# Side-chain swaps in a minibinder against archease

The target was the protein archease from Methanococcales.

Target sequence: MFEYFETMADMGIIARGDTLEEAFKESAKALSNLMVNLNTVEKKIKRKIEVNSEDLYSLLYDFLTELLIIMDSEQLVFSDFDIKIYKKEGNNNDNEHGKEHDKYNSENEKYILKCVAYGEKLNKEKHETKEEVKAITYHKMEIKKENNEYVIKYIVDL

Starting binder sequence: MEEQIRRLRELREEYERKQGKSELFEKLSNRHLPVAIKLVKKFGLDPNSEEFKRYVKAVSNQFEAARREAERAQ

The two are predicted to dock like this:
Amino acid sequence: MFEYFETMADMGIIARGDTLEEAFKESAKALSNLMVNLNTVEKKIKRKIEVNSEDLYSLLYDFLTELLIIMDSEQLVFSDFDIKIYKKEGNNNDNEHGKEHDKYNSENEKYILKCVAYGEKLNKEKHETKEEVKAITYHKMEIKKENNEYVIKYIVDL
Amino acid sequence: MEEQIRRLRELREEYERKQGKSELFEKLSNRHLPVAIKLVKKFGLDPNSEEFKRYVKAVSNQFEAARREAERAQ
């Protein structure tokens, strides 16, 4: 389930799910539905998205950003998503001996998200275009679990 | 491929020059550029195509949002 809330020059989304994956899925559906009428989008093609991040906030941000960029650049719209989120485990002893690696080294990544997005090519006569979404933001982003439900809040620039 | 990556880096450098130094903006912009490069490498975009022009605009929008967010965090 997802819903919108009004902000000044932005749009706020609240997405909920019984699992973290469902909440991420509803977050993606809400993004698509802001851009087109989701009910008009058939599942004719798919795209694979994989993101790795050090925390859930960055994971959501990177996922939604990559999704938005794909939709804009390829003129695609997606209506459904299969999402799996994995917590990365292994030898995670951060070794600071020899400072030869980049500060942004992926060695600190803790989460992997794998997604298959389903949709079709944007067709202005079929799909009712709504808002132009410019960017995903961290502004007032929340990811939390309340009463056995995951709740995601994020804001996009229009 | 190398031309597209160079253009993306130039775009980031321009925003960094206009924005000035900010730890938050640096963090946010560093998340956008790797994603942008990943997509260019994955799809092999033609730098003269309308698809690539839309891609550059989408990345520019993310950089602008990062700049505004860094300003709000002050």

Nothing was measured in a lab: every structure and outcome below was a computational prediction.

## Candidate 1: Leu39→Lys + Ala58→Ile

With Leu39→Lys + Ala58→Ile, predicted binding got worse, so the starting design remained the current lead. Binder Leu39, on helix 2, had rested against target Glu66 and Ile69, while Ala58 met the same Ile69 from helix 3. The variant could not be placed reliably on the target. Added charge or bulk beside a hydrophobic residue may have been responsible, but the two effects could not be separated.

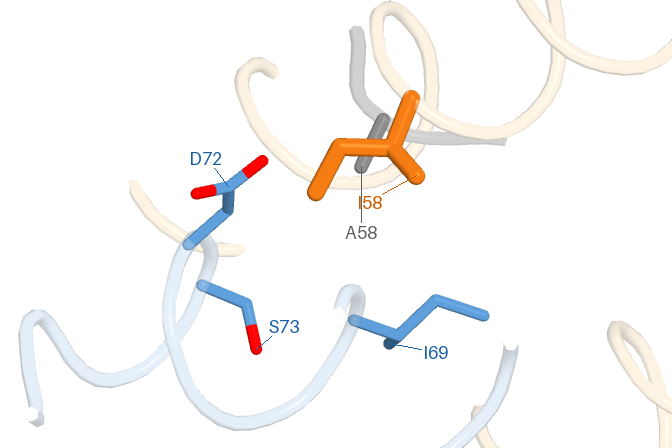
Ala58→Ile is shown near target Ile69, Asp72 and Ser73, with the old side chain gray, the new one orange and target residues blue. Each close-up shows one of several predicted models, with close polar atoms joined by dashes; the description keeps to bonds found in a majority of the models.

## Candidate 2: Arg31→Tyr + Lys42→Tyr

Relative to the current lead, Arg31→Tyr + Lys42→Tyr weakened the predicted association and was dropped. Binder Arg31 had formed salt bridges with target Glu54 and Asp62, and binder Lys42 had hydrogen-bonded to the backbone of target Lys48. No dependable binding geometry emerged, though removing two positive charges plausibly suited this acidic region poorly.

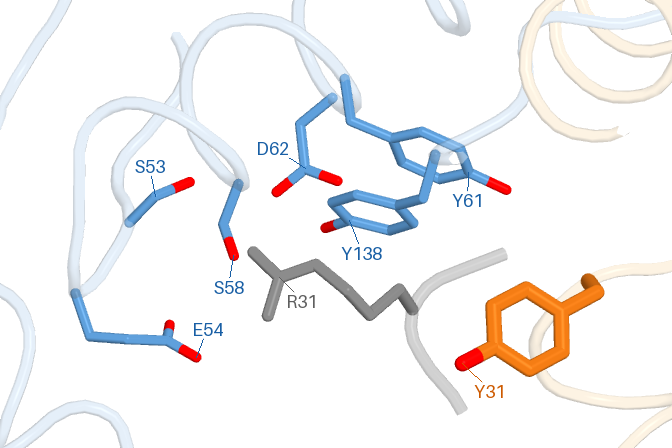
Arg31→Tyr is overlaid on the earlier design's pose, near target Glu54, Asp62 and Tyr138.

## Candidate 3: His32→Phe

The His32→Phe variant was predicted to bind far better and became the current lead. On helix 2, histidine had packed against target Tyr61 and hydrogen-bonded to it. Phenylalanine instead lay against target Thr65 and Ile69, while binder Glu51 lost contact with target Ser73. Covering those largely nonpolar side chains with a hydrophobic ring may have outweighed the lost hydrogen bond in this setting.

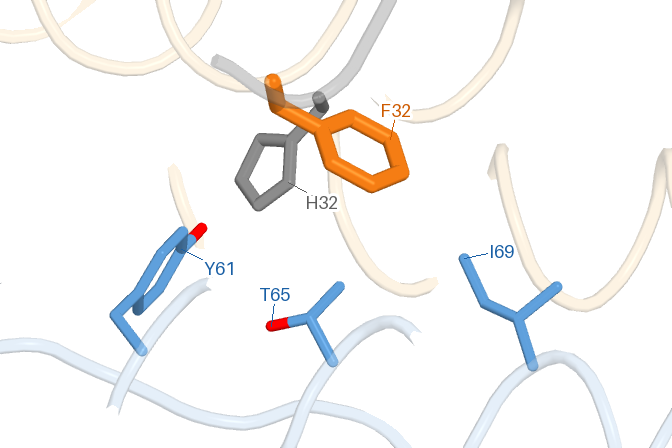
His32→Phe is shown with target Tyr61, Thr65 and Ile69.

## Candidate 4: Arg72→Ser

When it came to Arg72→Ser, computed binding got far worse, and arginine stayed. Near the end of helix 3, it had leaned on target His139. Serine made no lasting contact, probably because it was too short to reach that loop. New packing between binder Val35 and target Glu66 did not compensate.

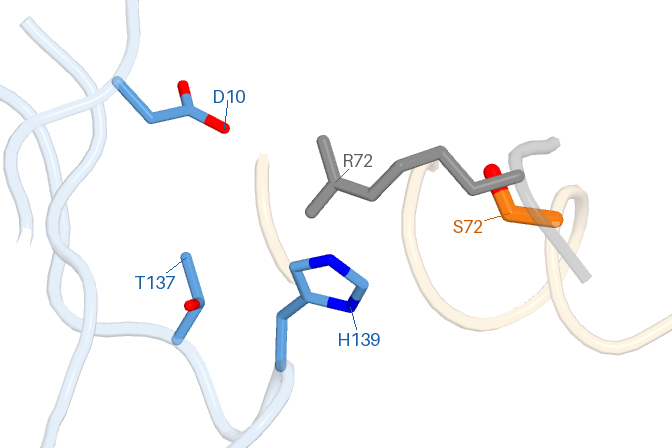
Arg72→Ser is shown with target Asp10, Thr137 and His139.

## Candidate 5: Phe32→Tyr + Arg54→Leu

Compared with the current lead, Phe32→Tyr + Arg54→Leu greatly weakened the modelled association and was discarded. Tyrosine gave up the packing on target Thr65 and Ile69 and only grazed Tyr61. On helix 3, leucine kept arginine's contact with target Gln75 but lost both the packing and the backbone hydrogen bond at Ser73. Binder Lys38 also lost its salt bridge to target Glu66. Either swap could have caused the decline.

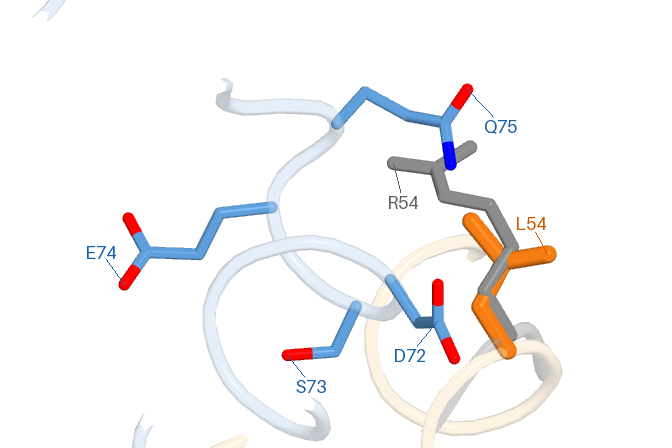
Arg54→Leu is shown beside target residues Asp72 through Gln75.

## Candidate 6: Phe32→His + Pro34→Lys + Tyr55→Phe

For Phe32→His + Pro34→Lys + Tyr55→Phe, the interface was predicted to bind better, and all three swaps entered the current lead. Binder His32 returned from target Thr65 and Ile69 to its hydrogen bond with Tyr61. Binder Phe55 packed on target Ile69 and Ser73 as tyrosine had, and neither residue at position 34 made steady contact.

Elsewhere, binder Gln62 traded hydrogen bonds with target Tyr61 and the Ile136 backbone for one with the Lys134 backbone, and binder Arg31 left target Ser58. Removing proline may have steadied helix 2, and removing a hydroxyl may have suited the nonpolar Ile69. No single swap could be credited, so this did not show that histidine beat phenylalanine.

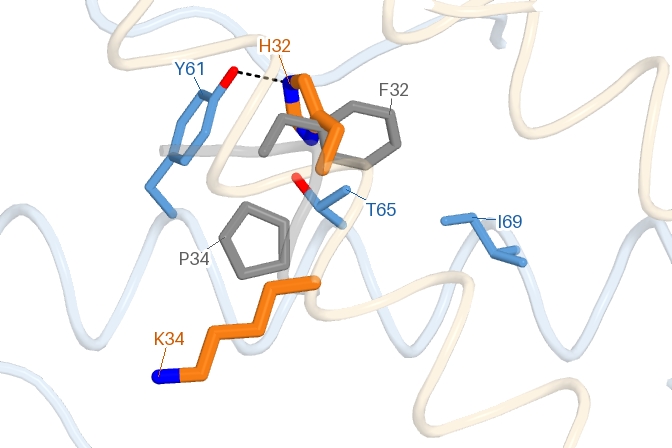
Phe32→His + Pro34→Lys is shown with target Tyr61, Thr65 and Ile69.

## Candidate 7: Arg31→Trp + Lys42→Ser + Glu69→Gln

With Arg31→Trp + Lys42→Ser + Glu69→Gln, predicted binding fell sharply, and none was kept. Binder Trp31 exchanged a salt bridge to target Asp62 for packing on Tyr138, and binder Ser42 lost the hydrogen bond to the target's Lys48 backbone. On helix 3, Gln69 retained contact with target Thr137 and a hydrogen bond to the Tyr138 backbone, but stopped packing on Tyr138. The lost polar contacts on helix 2 were one plausible cause.

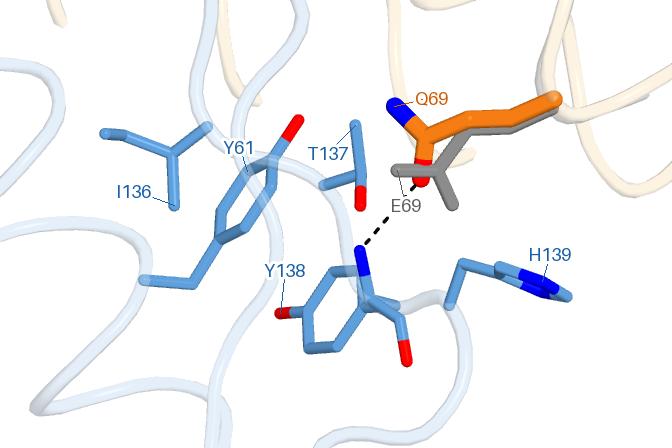
Glu69→Gln is shown with target Thr137, Tyr138 and His139.

## Candidate 8: Phe43→Leu

Relative to the current lead, Phe43→Leu left the predicted association about the same and was not adopted. Phenylalanine on helix 2 had packed against target Ile70, whereas leucine only brushed Ser73 and Glu74. Binder Lys42 gained a salt bridge to target Glu66, and binder Glu69 lost its packing on target Tyr138, so gains and losses may have cancelled.

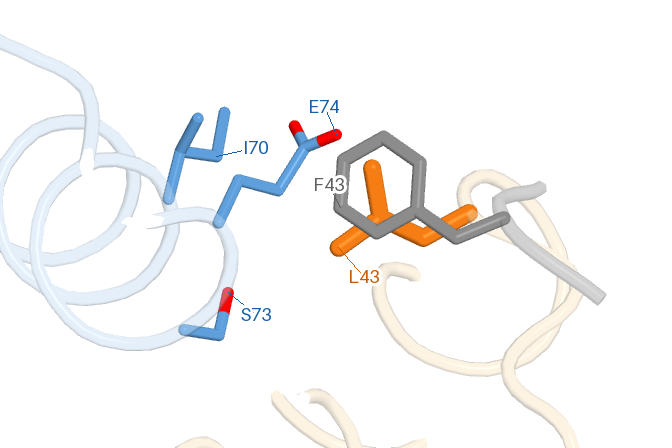
Phe43→Leu is shown with target Ile70, Ser73 and Glu74.

## Candidate 9: His32→Trp

The His32→Trp variant was computed to bind far worse, so histidine stayed. Tryptophan abandoned target Tyr61 for Thr65 and Ile69, and binder Glu69 lost its hydrogen bond to the target's Tyr138 backbone. Phenylalanine had done well with the same partners in an earlier background, so those contacts alone did not explain the result. The larger ring may have fitted less comfortably.

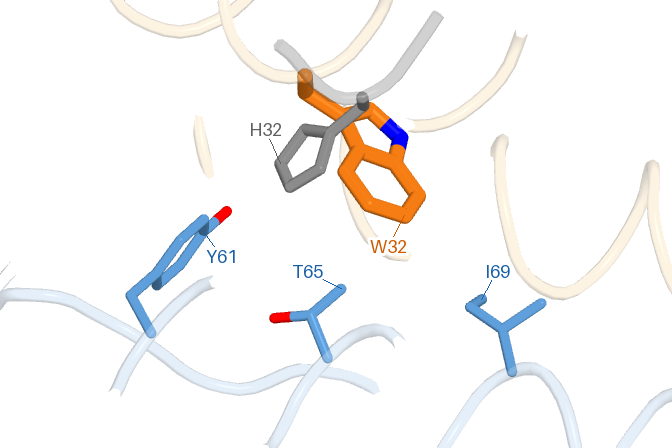
His32→Trp is shown with target Tyr61, Thr65 and Ile69.

## Candidate 10: Arg31→His + Val35→Arg

When it came to Arg31→His + Val35→Arg, predicted binding got better, and the pair joined the current lead. Binder His31 replaced the salt bridge to target Asp62 with a hydrogen bond and packing. One helical turn along, where valine had scarcely reached target Glu66, arginine formed a salt bridge with it and packed on Asp62.

Binder Lys38 meanwhile lost its links to target Glu66 and the Glu50 backbone. Together the new residues seemed to match this acidic patch better, though their separate shares were unknown.

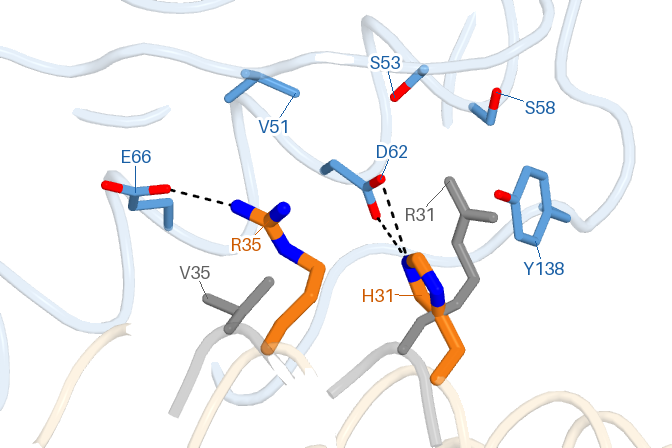
Arg31→His + Val35→Arg is shown with target Val51, Asp62 and Glu66.

## Candidate 11: Arg35→Tyr

Against the current lead, Arg35→Tyr greatly weakened the computed association and was rejected. Tyrosine still touched target Asp62 and Glu66, but a hydrogen bond replaced the Glu66 salt bridge. New contacts between binder Glu69 and target His139 did not rescue it. The two carboxylates apparently preferred a flexible, positive side chain to a neutral ring.

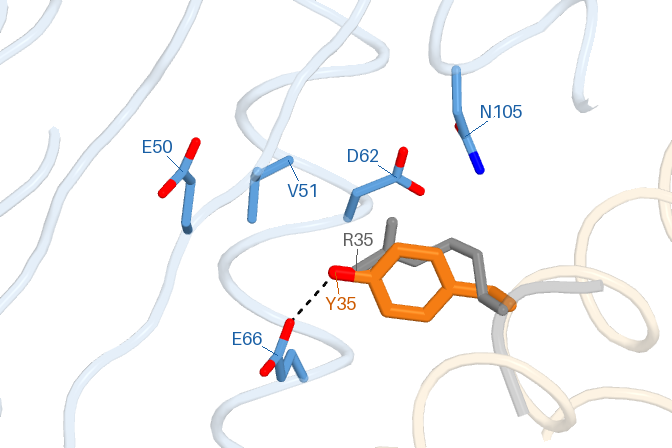
Arg35→Tyr is shown with target Glu50, Asp62 and Glu66.

## Candidate 12: His32→Arg + Phe55→Trp + Arg72→Lys

The His32→Arg + Phe55→Trp + Arg72→Lys variant was predicted to bind far worse and was set aside. The swaps altered the binder's partners for target Tyr61, for Ile69 and Ser73, and for His139, respectively. The resulting complex was too uncertain to reveal which change mattered.

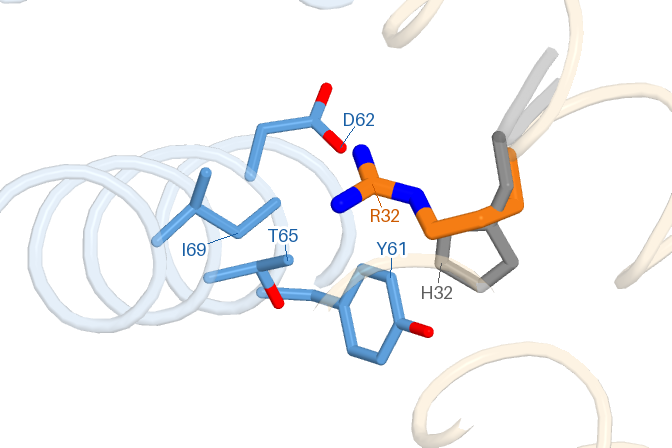
His32→Arg is shown with target Tyr61, Asp62, Thr65 and Ile69.

## Candidate 13: Arg54→Ser

With Arg54→Ser, modelled binding got far worse, and arginine was retained. Serine still touched target Ser73 but lost the hydrogen bond to its backbone and the packing on Gln75. Neither removing a like charge near target Lys121 nor a new hydrogen bond from binder Glu69 to the target's His139 backbone made up for this. Arginine's reach and hydrogen-bond donors appeared to be worth the possible repulsion.

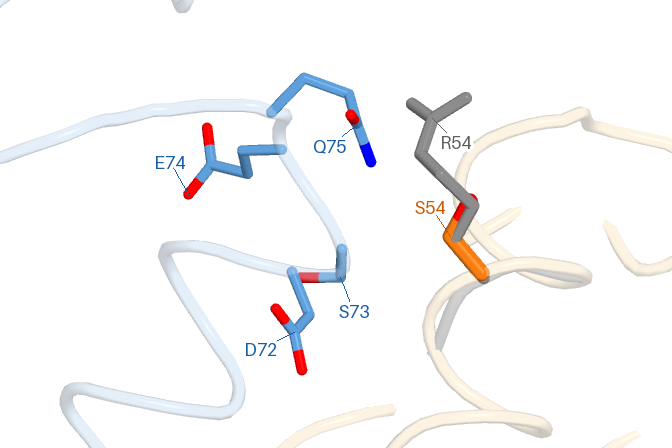
Arg54→Ser is shown beside target residues Asp72 through Gln75.

## Candidate 14: Glu51→Asp

Relative to the current lead, Glu51→Asp did not appreciably alter the predicted association and was not kept. Glutamate on helix 3 had rested on target Ser73, close to the like-charged Glu74. The shorter aspartate hardly touched either, suggesting that this position contributed little on balance.

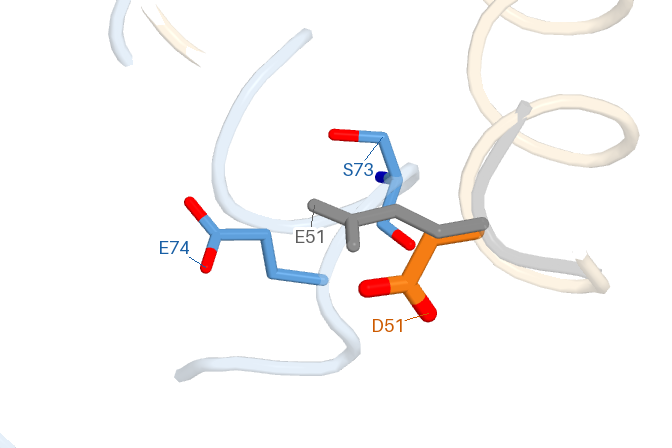
Glu51→Asp is shown with target Ser73 and Glu74.

## Candidate 15: Ala58→Leu

For Ala58→Leu, the interface was expected to bind far worse, so alanine stayed. Leucine added target Leu68 and Asp72 to alanine's contact with Ile69. However, binder Phe55 came away from target Ser73, and binder Gln62 lost its hydrogen bond to the target's Lys134 backbone. The extra bulk probably acted as a wedge, gaining contacts at its neighbors' expense.

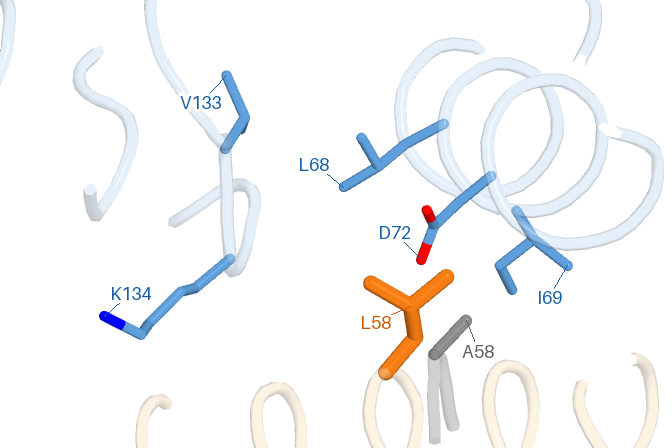
Ala58→Leu is shown with target Leu68, Ile69, Asp72 and Lys134.

## Candidate 16: Arg35→Thr + Arg54→Asn + Asn61→Glu

With Arg35→Thr + Arg54→Asn + Asn61→Glu, predicted binding dropped steeply, and the current lead stood. Binder Thr35 touched target Glu66 without a salt bridge, binder Asn54 only skimmed target Ser73, and binder Glu61 lost asparagine's packing on target Lys134. Binder Arg72 also left target His139.

In return, binder Lys38 regained its links to target Glu50 and Glu66, and binder Gln62 met target Ile69. Shortening both arginines plausibly outweighed those gains, although no swap was isolated.

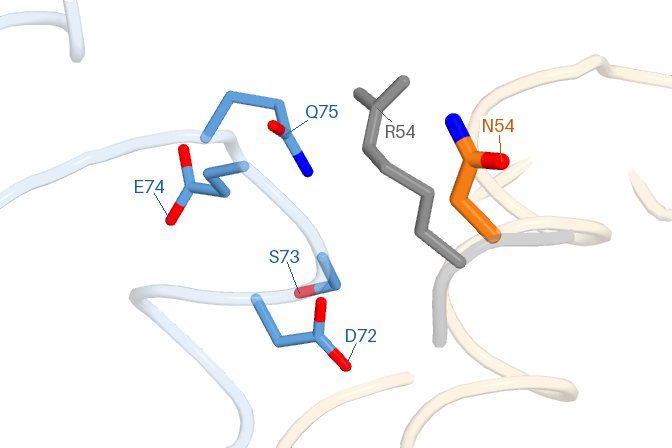
Arg54→Asn is shown beside target residues Asp72 through Gln75.

## Candidate 17: Arg54→Glu + Glu69→Gln

Compared with the current lead, Arg54→Glu + Glu69→Gln greatly weakened the predicted association and was dropped. Binder Glu54 packed on target Ser73 but lost the backbone hydrogen bond and the Gln75 contact. Binder Gln69 packed on target Thr137 and bonded to the Tyr138 backbone, where glutamate had made only glancing contact. The earlier serine result made position 54 the likelier cause.

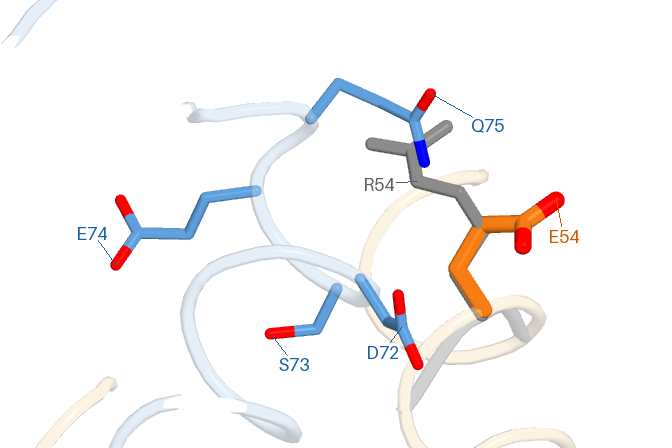
Arg54→Glu is shown beside target residues Asp72 through Gln75.

## Candidate 18: Arg35→Lys + Lys38→Glu

The Arg35→Lys + Lys38→Glu variant was predicted to bind about as well and was not carried forward. Binder Lys35 gave up arginine's contacts with target Asp62 and Glu66 and merely grazed Val51. Binder position 38 had no steady partner before or after. The contacts did not explain this tolerance, though a positive charge near the acidic patch may have mattered more than a particular salt bridge.

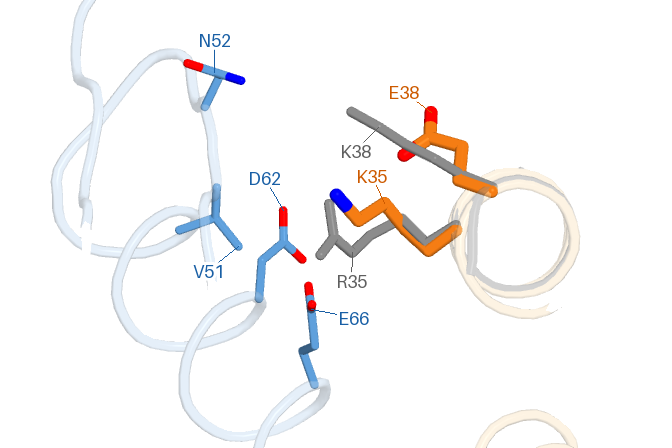
Arg35→Lys + Lys38→Glu is shown with target Val51, Asp62 and Glu66.

## Candidate 19: Phe43→Leu

When Phe43→Leu was made in the current lead, predicted binding got better, and the swap was kept. Leucine again traded packing on target Ile70 for light contact with Ser73 and Glu74, while binder Leu28 left target Tyr138. These changes did not account for the gain. The same swap had been neutral before binder His31 and Arg35 were present, so its effect may have depended on the surrounding sequence.

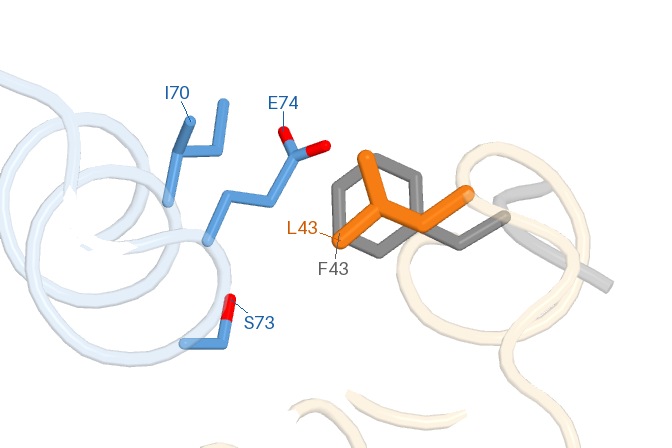
Phe43→Leu is shown with target Ile70, Ser73 and Glu74.

## What archease wants from a binder

Candidate 19 ranked best overall, with a confidently modelled interface and far better predicted binding than the start. It carried Arg31→His + Pro34→Lys + Val35→Arg + Phe43→Leu + Tyr55→Phe.

Final binder sequence: MEEQIRRLRELREEYERKQGKSELFEKLSNHHLKRAIKLVKKLGLDPNSEEFKRFVKAVSNQFEAARREAERAQ

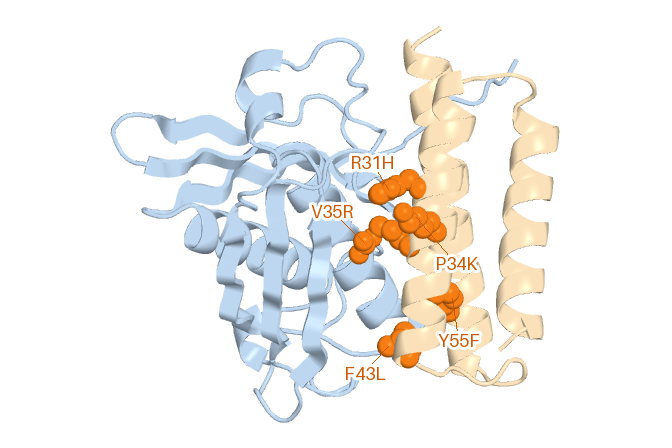
The final complex is shown with the target pale blue, the binder pale orange and side chains that differ from the start as orange spheres.

On binder helix 2, the predictions favored hydrogen bonding and positive charge opposite target Asp62 and Glu66, supplied by His31, Lys42 and a long, positive side chain at 35. Binder position 32 suited a modest ring, either histidine against target Tyr61 or phenylalanine against Thr65 and Ile69. Around target Ile69, the favored arrangement was nonpolar and closely fitted, with binder Leu39, Phe55 and a small Ala58. Binder Leu43 helped only in the later background.

On helix 3, the predictions favored arginine at 54, reaching target Ser73 and Gln75, and at 72, reaching target His139. Binder Asn61 and Gln62 also met target Lys134, and binder Arg68 paired with target Asp157, but none of these was tested alone.

The clearest things to avoid, by these predictions, were shortening binder Arg54 or Arg72 to serine, or placing tryptophan at 32, tyrosine at 35 or a bulky residue at 58.